Researcher: What is the target here, and what binds it? I have an acyl carrier protein from Arcobacteraceae, possibly one domain of a longer chain; such proteins carry growing fatty-acid chains. The binder is a nanobody.
Target sequence: MENVDKRVLKVLKSINSIGNFENSNNFLVDGLVDSLDIIRLITLLETEFEISINALDIVPENFDSINSIIKLINSKN
Starting nanobody: QVQLQESGGGLVQPGGSLRLSCAASGTIAGILAIGWYRQAPGKERELVASILSDGTIEYAESVEGRFTISRDNVKNTLYLQMNSLKPEDTAMYYCRDIWSNSWGQGTQVTVSS

Here is the predicted structure of the unmutated complex.
Amino acid sequence: MENVDKRVLKVLKSINSIGNFENSNNFLVDGLVDSLDIIRLITLLETEFEISINALDIVPENFDSINSIIKLINSKN
Amino acid sequence: QVQLQESGGGLVQPGGSLRLSCAASGTIAGILAIGWYRQAPGKERELVASILSDGTIEYAESVEGRFTISRDNVKNTLYLQMNSLKPEDTAMYYCRDIWSNSWGQGTQVTVSS
């Protein structure tokens, strides 16, 4: 799928429509998502990209930026 | 930081059973990913079993069918029921909150004839 970064951003905006994800270096530090949002983010990413996110993937470093999420998605393909 | 304390380890013969407990200082139901690791002498820690907040459970191939992970959200306790124990299951067993990278102190399991 083309434009993986735009697809990730779309998912993030579905969780927090006003969040400035594109200019954030760390979503968790910047308060753009909380722990309940991470649960929902995981489900949405699994559906959007047809991947399985496992227990070892569920660490802050994998969900704190668009680039981190893209790296996680790519590790599953 | 969630504090974790393991118990239930001991010496058991091959084929025996043990149940490990991990008491959490906070609400265990809110933990995104929690699991049991083990470290045998001279080896790296390995994930044995895990539960995600949505209830999804995973097992290492070496223990699948013999070990059962569960949690009690009222008692804030994670369990590992270990059946059909083998000498290769001998290890220090750790409870870990994977998201926060919080570890317990460990409980020793020794399977020996």
Where do they meet?

Modeller: Mostly on a greasy patch of the target, formed by helix residues such as L28, I38, A55, L56, P60 and F63 and loop residues such as I58 and V59, with polar N54 at its edge. The nanobody's W99, in CDR3, covers much of it, and residues from CDR1, CDR2 and the framework fill in around. Numbers simply count along each chain, not by an antibody scheme. Everything we discuss, structures and outcomes alike, is calculated by models; no assay stands behind it.

Researcher: Take a first candidate, L32V + I98V, with one swap in CDR1 and one in CDR3. How does it fare?

Modeller: Predicted affinity is much lower, so the start remains the running best. L32 had rested on the target's I38, I39 and I58, and I98 on A55. With the valines, the model finds no placement it can trust. Valine is smaller than either original, so poorer filling of the greasy patch is a likely reason.

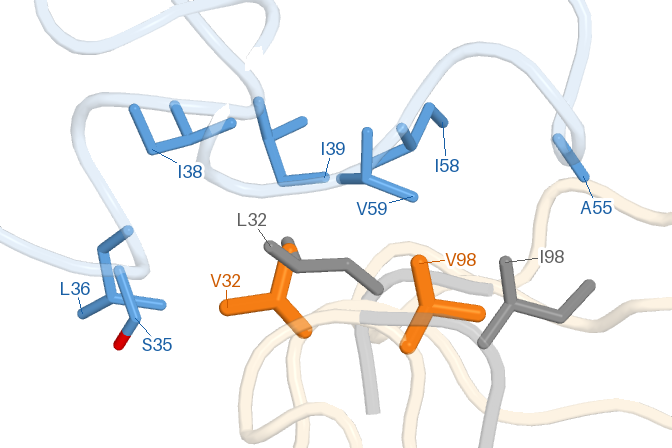
L32V and I98V near the target's I38, I39, A55 and I58; old side chains gray, new ones orange, target residues blue. Throughout, dashed lines are the polar contacts of just the one model drawn; a bond that most other predictions lack is treated as absent in the text.

Researcher: What about L52I + I98L, which trades similar greasy side chains in CDR2 and CDR3?

Modeller: Predicted binding is reduced, though less drastically, and the running best stays put. I52 still touches the target's A55 and I58, as L52 did, while L98 keeps A55 and adds L56. The contacts therefore don't explain the loss.

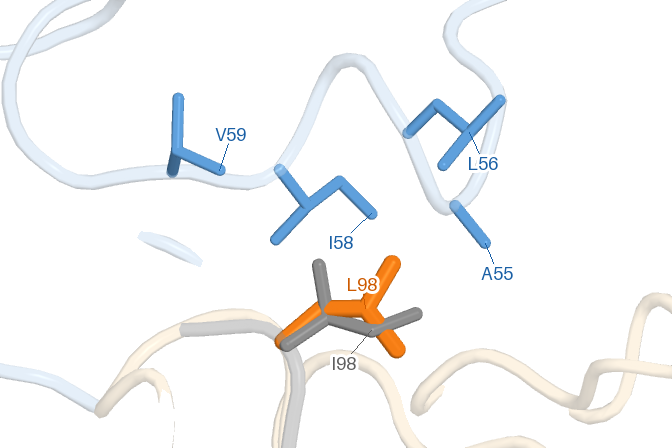
I98L beside the target's A55 and L56.

Researcher: And A33L + I98N, enlarging a CDR1 residue while making the CDR3 position polar?

Modeller: That one is predicted to bind far less well, and it is dropped. A33 had sat against A55 and I58 of the target, and I98 against A55; neither replacement gets a dependable position. Polar asparagine probably suits these greasy neighbours badly, but the pair can't tell us how much A33L contributes.

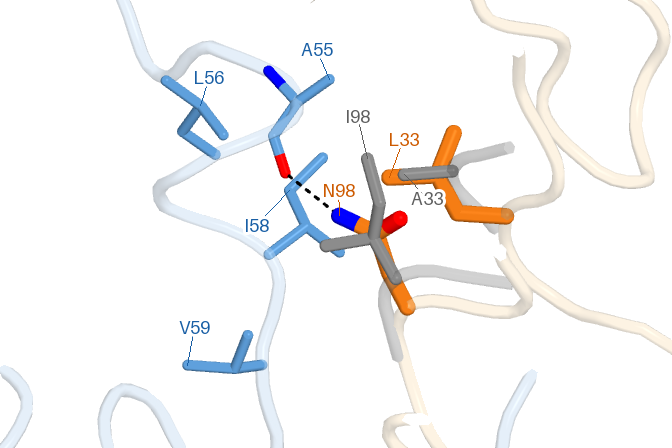
A33L and I98N near the target's A55, L56 and I58.

Researcher: Consider L52F + E58M, both in CDR2. One adds an aromatic ring, the other removes a charge.

Modeller: Predicted affinity falls sharply, and the running best is unchanged. L52 had leaned on the target's A55 and I58, and E58 on N54. The variant yields no reliable interface. Phenylalanine's extra bulk may be hard to fit at 52, though E58M could equally be to blame.

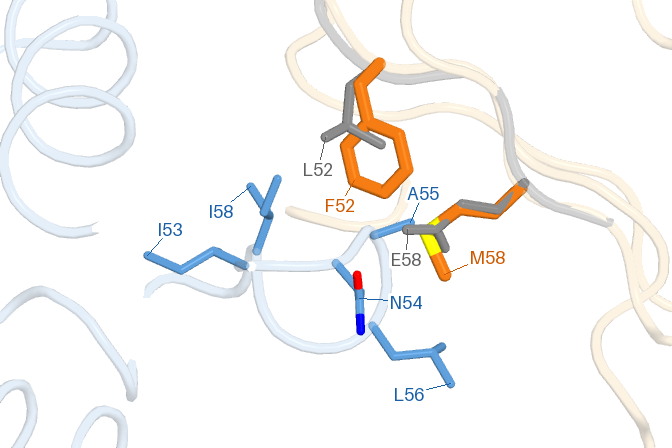
L52F and E58M, laid onto the earlier design's pose, near the target's N54, A55 and I58.

Researcher: How does I57P + W99F do, with a proline in CDR2 and a smaller aromatic in CDR3?

Modeller: Much worse: predicted binding is strongly reduced, and the swaps are not kept. I57 had no steady contact to lose. W99, by contrast, had spanned the target's L28, I38, I58, V59, P60 and F63, and F99 has no trustworthy placement there. Phenylalanine is aromatic but smaller, so it perhaps covers too little.

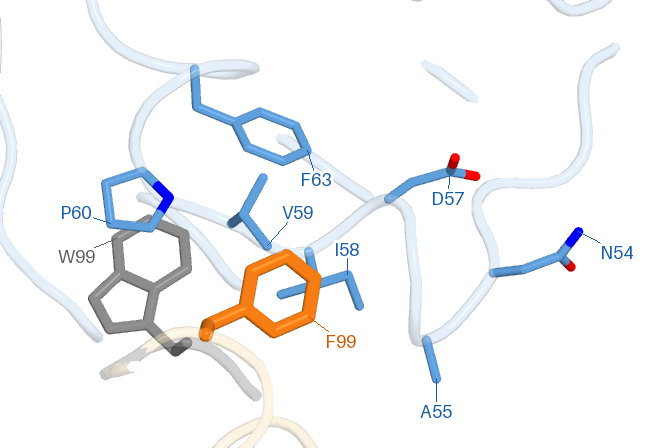
W99F, laid onto the earlier design's pose, near the target's I58, V59, P60 and F63.

Researcher: Now L32I + W99R, a subtle change in CDR1 beside a drastic one in CDR3?

Modeller: Predicted affinity is far lower, and the running best stands. L32's hold on the target's I38, I39 and I58 and W99's broad greasy contact both become uncertain. Arginine's positive charge is probably unwelcome among those greasy residues; what L32I does alone stays unknown.

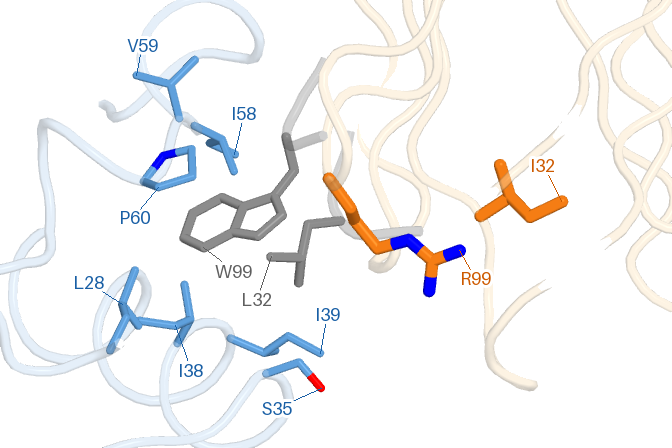
L32I and W99R, laid onto the earlier design's pose, near the target's L28, I38, I39, I58 and P60.

Researcher: The candidate G30L + L52T puts a greasy side chain in CDR1 and a more polar one in CDR2. What comes of it?

Modeller: Predicted binding is improved, and both swaps are carried forward. G30 had touched nothing steadily; L30 now rests on the target's L36, a sensible greasy pairing. T52 keeps L52's contacts with A55 and I58. Elsewhere, E58 gains a hydrogen bond to N54 and I98 reaches L56, though the nanobody's D54 now lies near the target's E46, which has the same charge. The gain belongs to the pair.

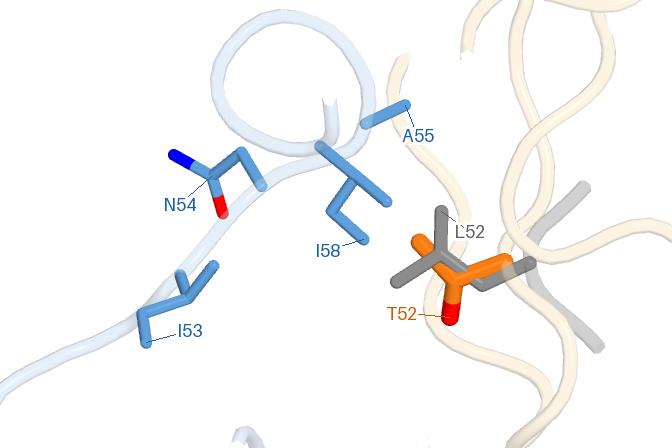
L52T near the target's A55 and I58.

Researcher: From that design, what does S50F + E58H do within CDR2?

Modeller: It lowers predicted affinity a great deal, so it is set aside. S50 had only grazed the target's A55, while E58 touched and hydrogen-bonded N54. Neither new side chain is placed with confidence. Phenylalanine is far bulkier than serine and may not fit, but E58H changes the chemistry too.

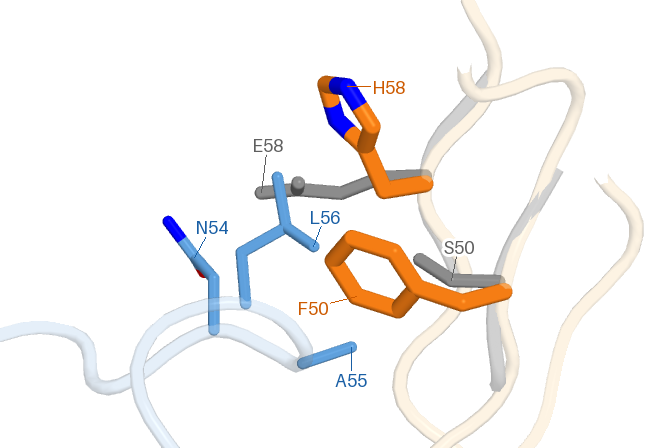
S50F and E58H, laid onto the earlier design's pose, near the target's N54 and A55.

Researcher: And A33F + E58V, a large ring in CDR1 with a greasy residue replacing the CDR2 acid?

Modeller: Predicted binding is severely reduced, and the running best holds. A33's contacts with the target's A55 and I58, and E58's contact and hydrogen bond with N54, can no longer be relied on. Valine can't make a side-chain hydrogen bond, which plausibly hurts beside N54; the larger residue at 33 may hurt as well.

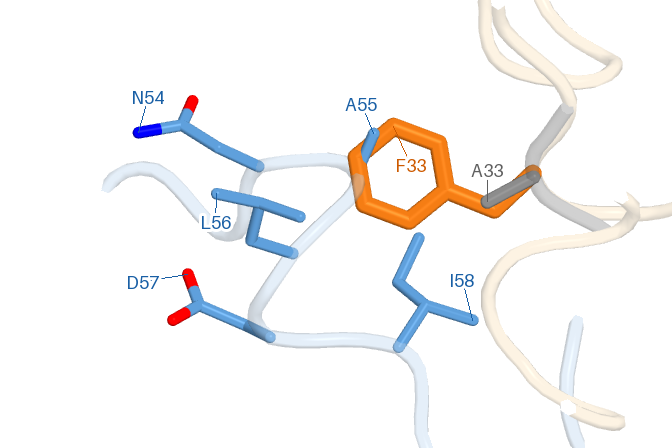
A33F and E58V's partner region, with A33F laid onto the earlier design's pose near the target's A55 and I58.

Researcher: What if leucine returns to CDR2 and CDR3 turns more polar, as T52L + I98T?

Modeller: Predicted affinity drops steeply, and neither swap is kept. L52 still meets the target's A55 and I58, but T98 only skims the surface where I98 had sat on A55 and L56. L47 also loses L56, and E58 its hydrogen bond to N54. Threonine's polarity probably makes it a weaker partner for this greasy spot.

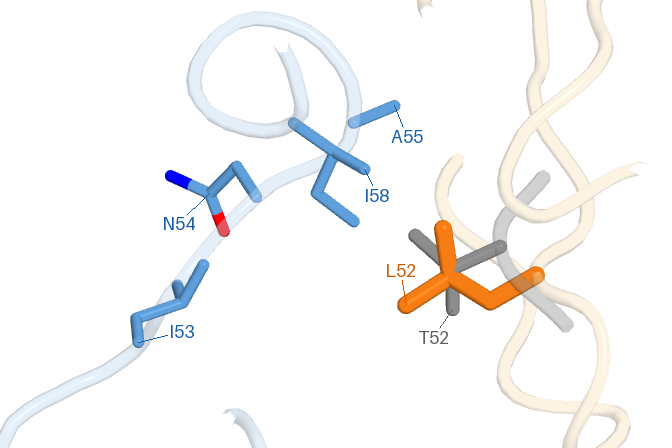
T52L near the target's A55 and I58.

Researcher: How about S53G + W99K, trimming CDR2 and charging CDR3?

Modeller: Far weaker binding is predicted, and the running best survives. S53 had touched the target's I39, and W99 its usual greasy stretch from L28 to F63; the model is unsure of both positions now. A lysine charge is likely out of place there, although S53G may add to the damage.

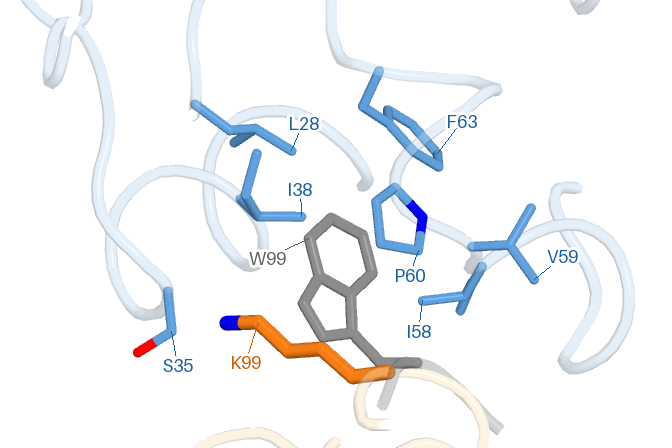
W99K, laid onto the earlier design's pose, near the target's L28, I38, I58 and F63.

Researcher: S53A + S100T makes small changes in CDR2 and CDR3. Does either matter?

Modeller: Together they do: predicted affinity is higher, and the pair joins the running best. A53 stays on the target's I39, as S53 did, and position 100 has no steady target contact before or after. Alanine may suit I39 better for being less polar, but the contact list doesn't settle which swap helps.

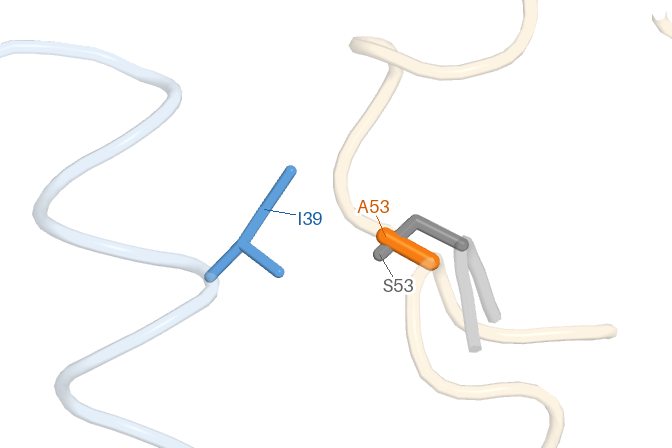
S53A beside the target's I39.

Researcher: Then L32V + A33Y, neighbours in CDR1?

Modeller: Predicted binding is greatly reduced, so the design reverts. L32 had covered the target's I38, I39 and I58, with A33 on A55 and I58, and neither replacement settles credibly. Tyrosine is much larger than alanine and may crowd the site, while V32 is smaller than the leucine it replaces.

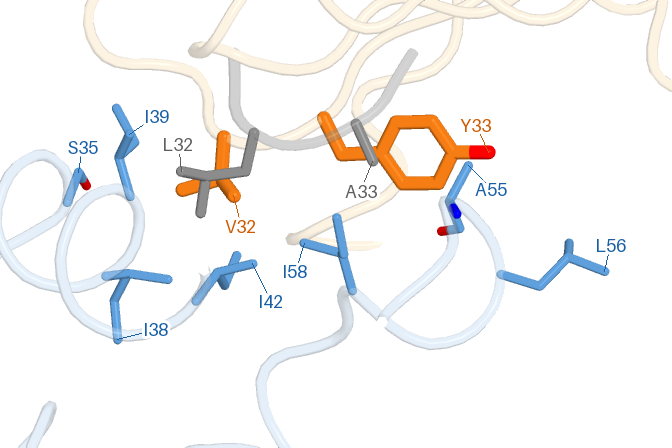
L32V and A33Y near the target's I38, I39, A55 and I58.

Researcher: What of E58Q + W99M, which removes a charge in CDR2 and an aromatic in CDR3?

Modeller: Predicted affinity is far lower, and the running best remains. E58's contact and hydrogen bond with the target's N54 become unreliable, as does W99's broad footing. Methionine is greasy but neither aromatic nor as large, so it may be a poor stand-in for tryptophan.

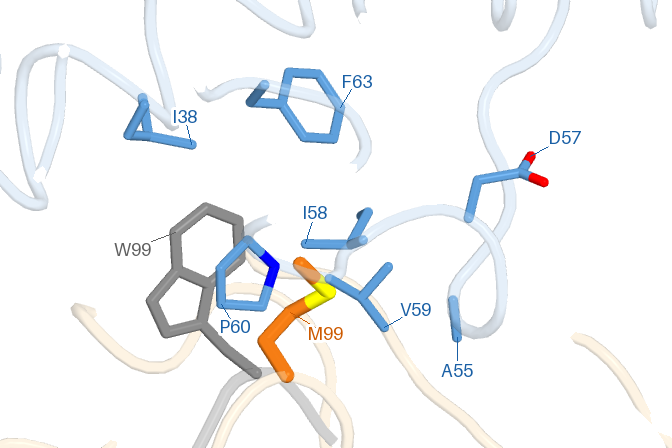
W99M, laid onto the earlier design's pose, near the target's I38, I58, P60 and F63.

Researcher: And A33G + T52S, shaving both CDR1 and CDR2?

Modeller: Once more the predicted binding is much reduced, and the swaps are discarded. A33 and T52 had each rested on the target's A55 and I58, and their smaller replacements get no firm placement. Lost bulk beside those residues is a reasonable guess.

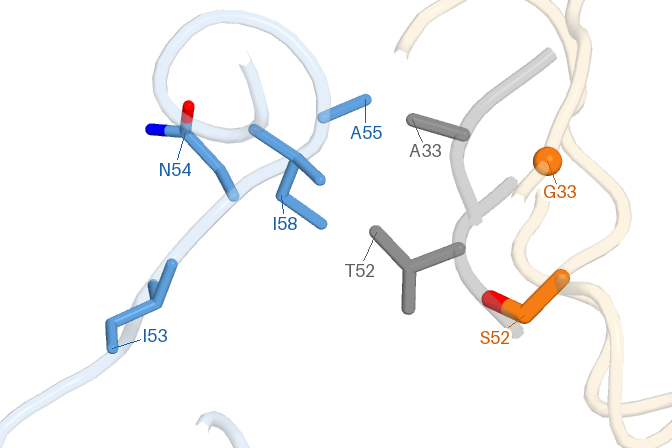
A33G and T52S near the target's A55 and I58.

Researcher: S50G + D54V removes a side chain and a charge from CDR2. What is the result?

Modeller: Predicted affinity is higher, and this candidate becomes the running best. G50 still just grazes the target's A55. V54 replaces an acid that sat near the acidic E46 and now touches I42, so relief of like charges may help. T52 also gains N54, though E58 loses its hydrogen bond there. The swaps remain untested apart.

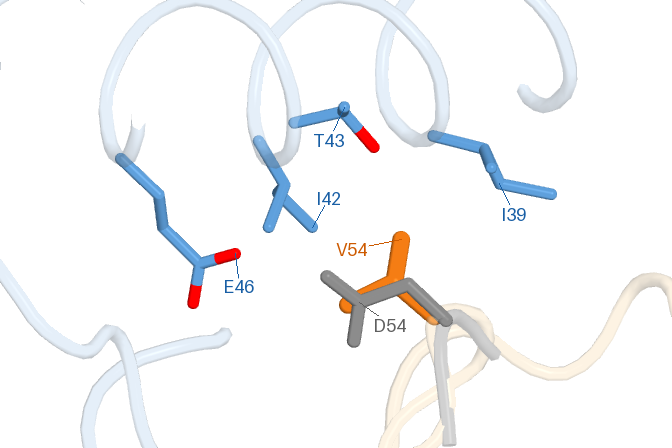
D54V near the target's I42 and E46.

Researcher: What does L30G + T52L do to that design?

Modeller: It sharply lowers predicted affinity and is rejected. G30 gives up the target's L36, L52 keeps A55 and I58 but not N54, and V54 loses I42, while E58 picks up A55. Losing L30's greasy side chain is a plausible cause, but T52L may share it.

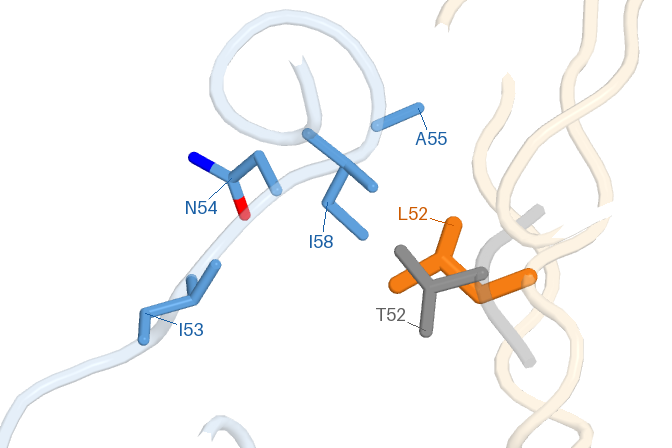
T52L near the target's N54, A55 and I58.

Researcher: And T52L + V54D, both in CDR2?

Modeller: Predicted binding is much reduced here too, and the running best stays. L52 again holds the target's A55 and I58 without N54, and E58 again gains A55. D54 leaves I42 and merely grazes T43; a charged side chain is probably a poor match for that isoleucine.

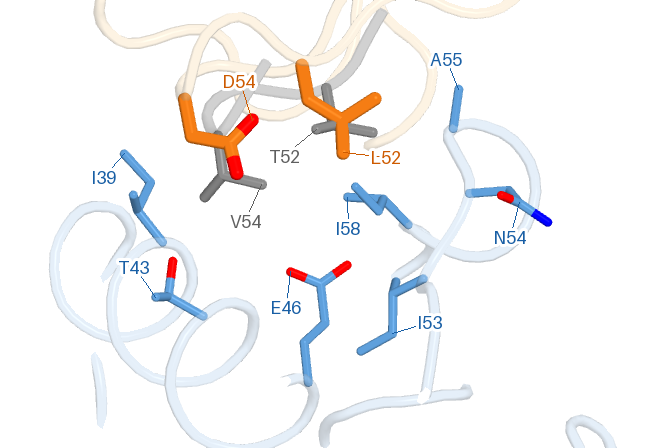
T52L and V54D near the target's I39, T43, N54, A55 and I58.

Researcher: How does V54M + W99V turn out, with greasy replacements in CDR2 and CDR3?

Modeller: Very poorly: predicted affinity is far lower, and both are refused. V54's contact with the target's I42 and W99's wide contact lose any confident position. Valine is much smaller than tryptophan and probably can't cover the same area; V54M's share is unclear.

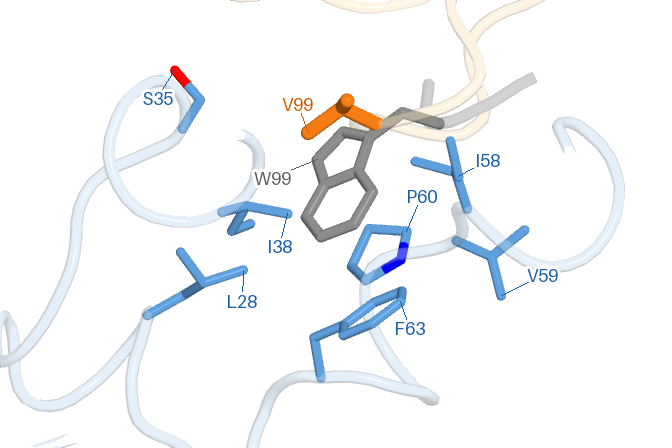
W99V near the target's L28, I38, I58, P60 and F63.

Researcher: So which design leads overall?

Modeller: The one carrying G30L, S50G, L52T, S53A, D54V and S100T. Its predicted affinity is far higher than the start's, with a confidently modelled interface.
Final nanobody: QVQLQESGGGLVQPGGSLRLSCAASGTIALILAIGWYRQAPGKERELVAGITAVGTIEYAESVEGRFTISRDNVKNTLYLQMNSLKPEDTAMYYCRDIWTNSWGQGTQVTVSS

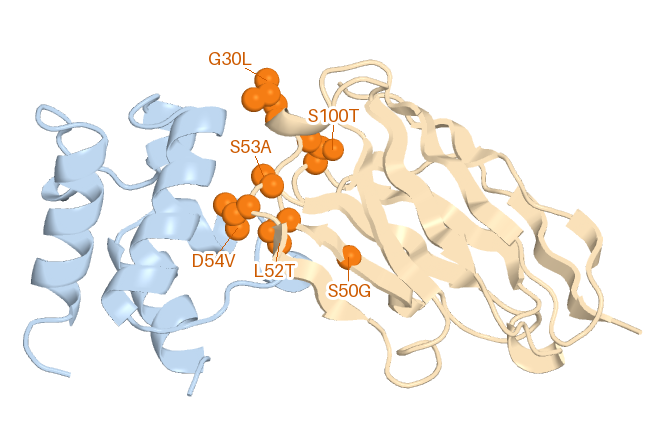
The whole final complex, target pale blue and nanobody pale orange, with side chains that differ from the start as orange spheres.

Researcher: What does this target want from a binder?

Modeller: Above all, the predictions favor a large aromatic at 99: tryptophan spans the target's L28, I38, I58, V59, P60 and F63, and every candidate replacing it, whether with a smaller, greasy or charged residue, did far worse. Each carried a second swap, so the evidence is consistent rather than clean.

Around it, they favor leucine at 32 against I38 and I39, small alanine at 33 against A55 and I58, and isoleucine at 98 on A55. Glutamate suits 58, where it touches N54 and its side chain hydrogen-bonds to the backbone of A55. All alternatives tried at these positions came out worse, again always in pairs.

At the rim, the favored choices are leucine at 30 facing L36, threonine at 52 by N54, A55 and I58, alanine at 53 on I39, and valine at 54 on I42. These arrived in paired swaps, so their separate worth is uncertain. What to avoid is polarity or charge in the greasy centre, an acid at 54 near E46, and bulk at 33 or 50. Matching contacts alone are no guarantee: leucine at 52 kept A55 and I58, yet every candidate restoring it fell back.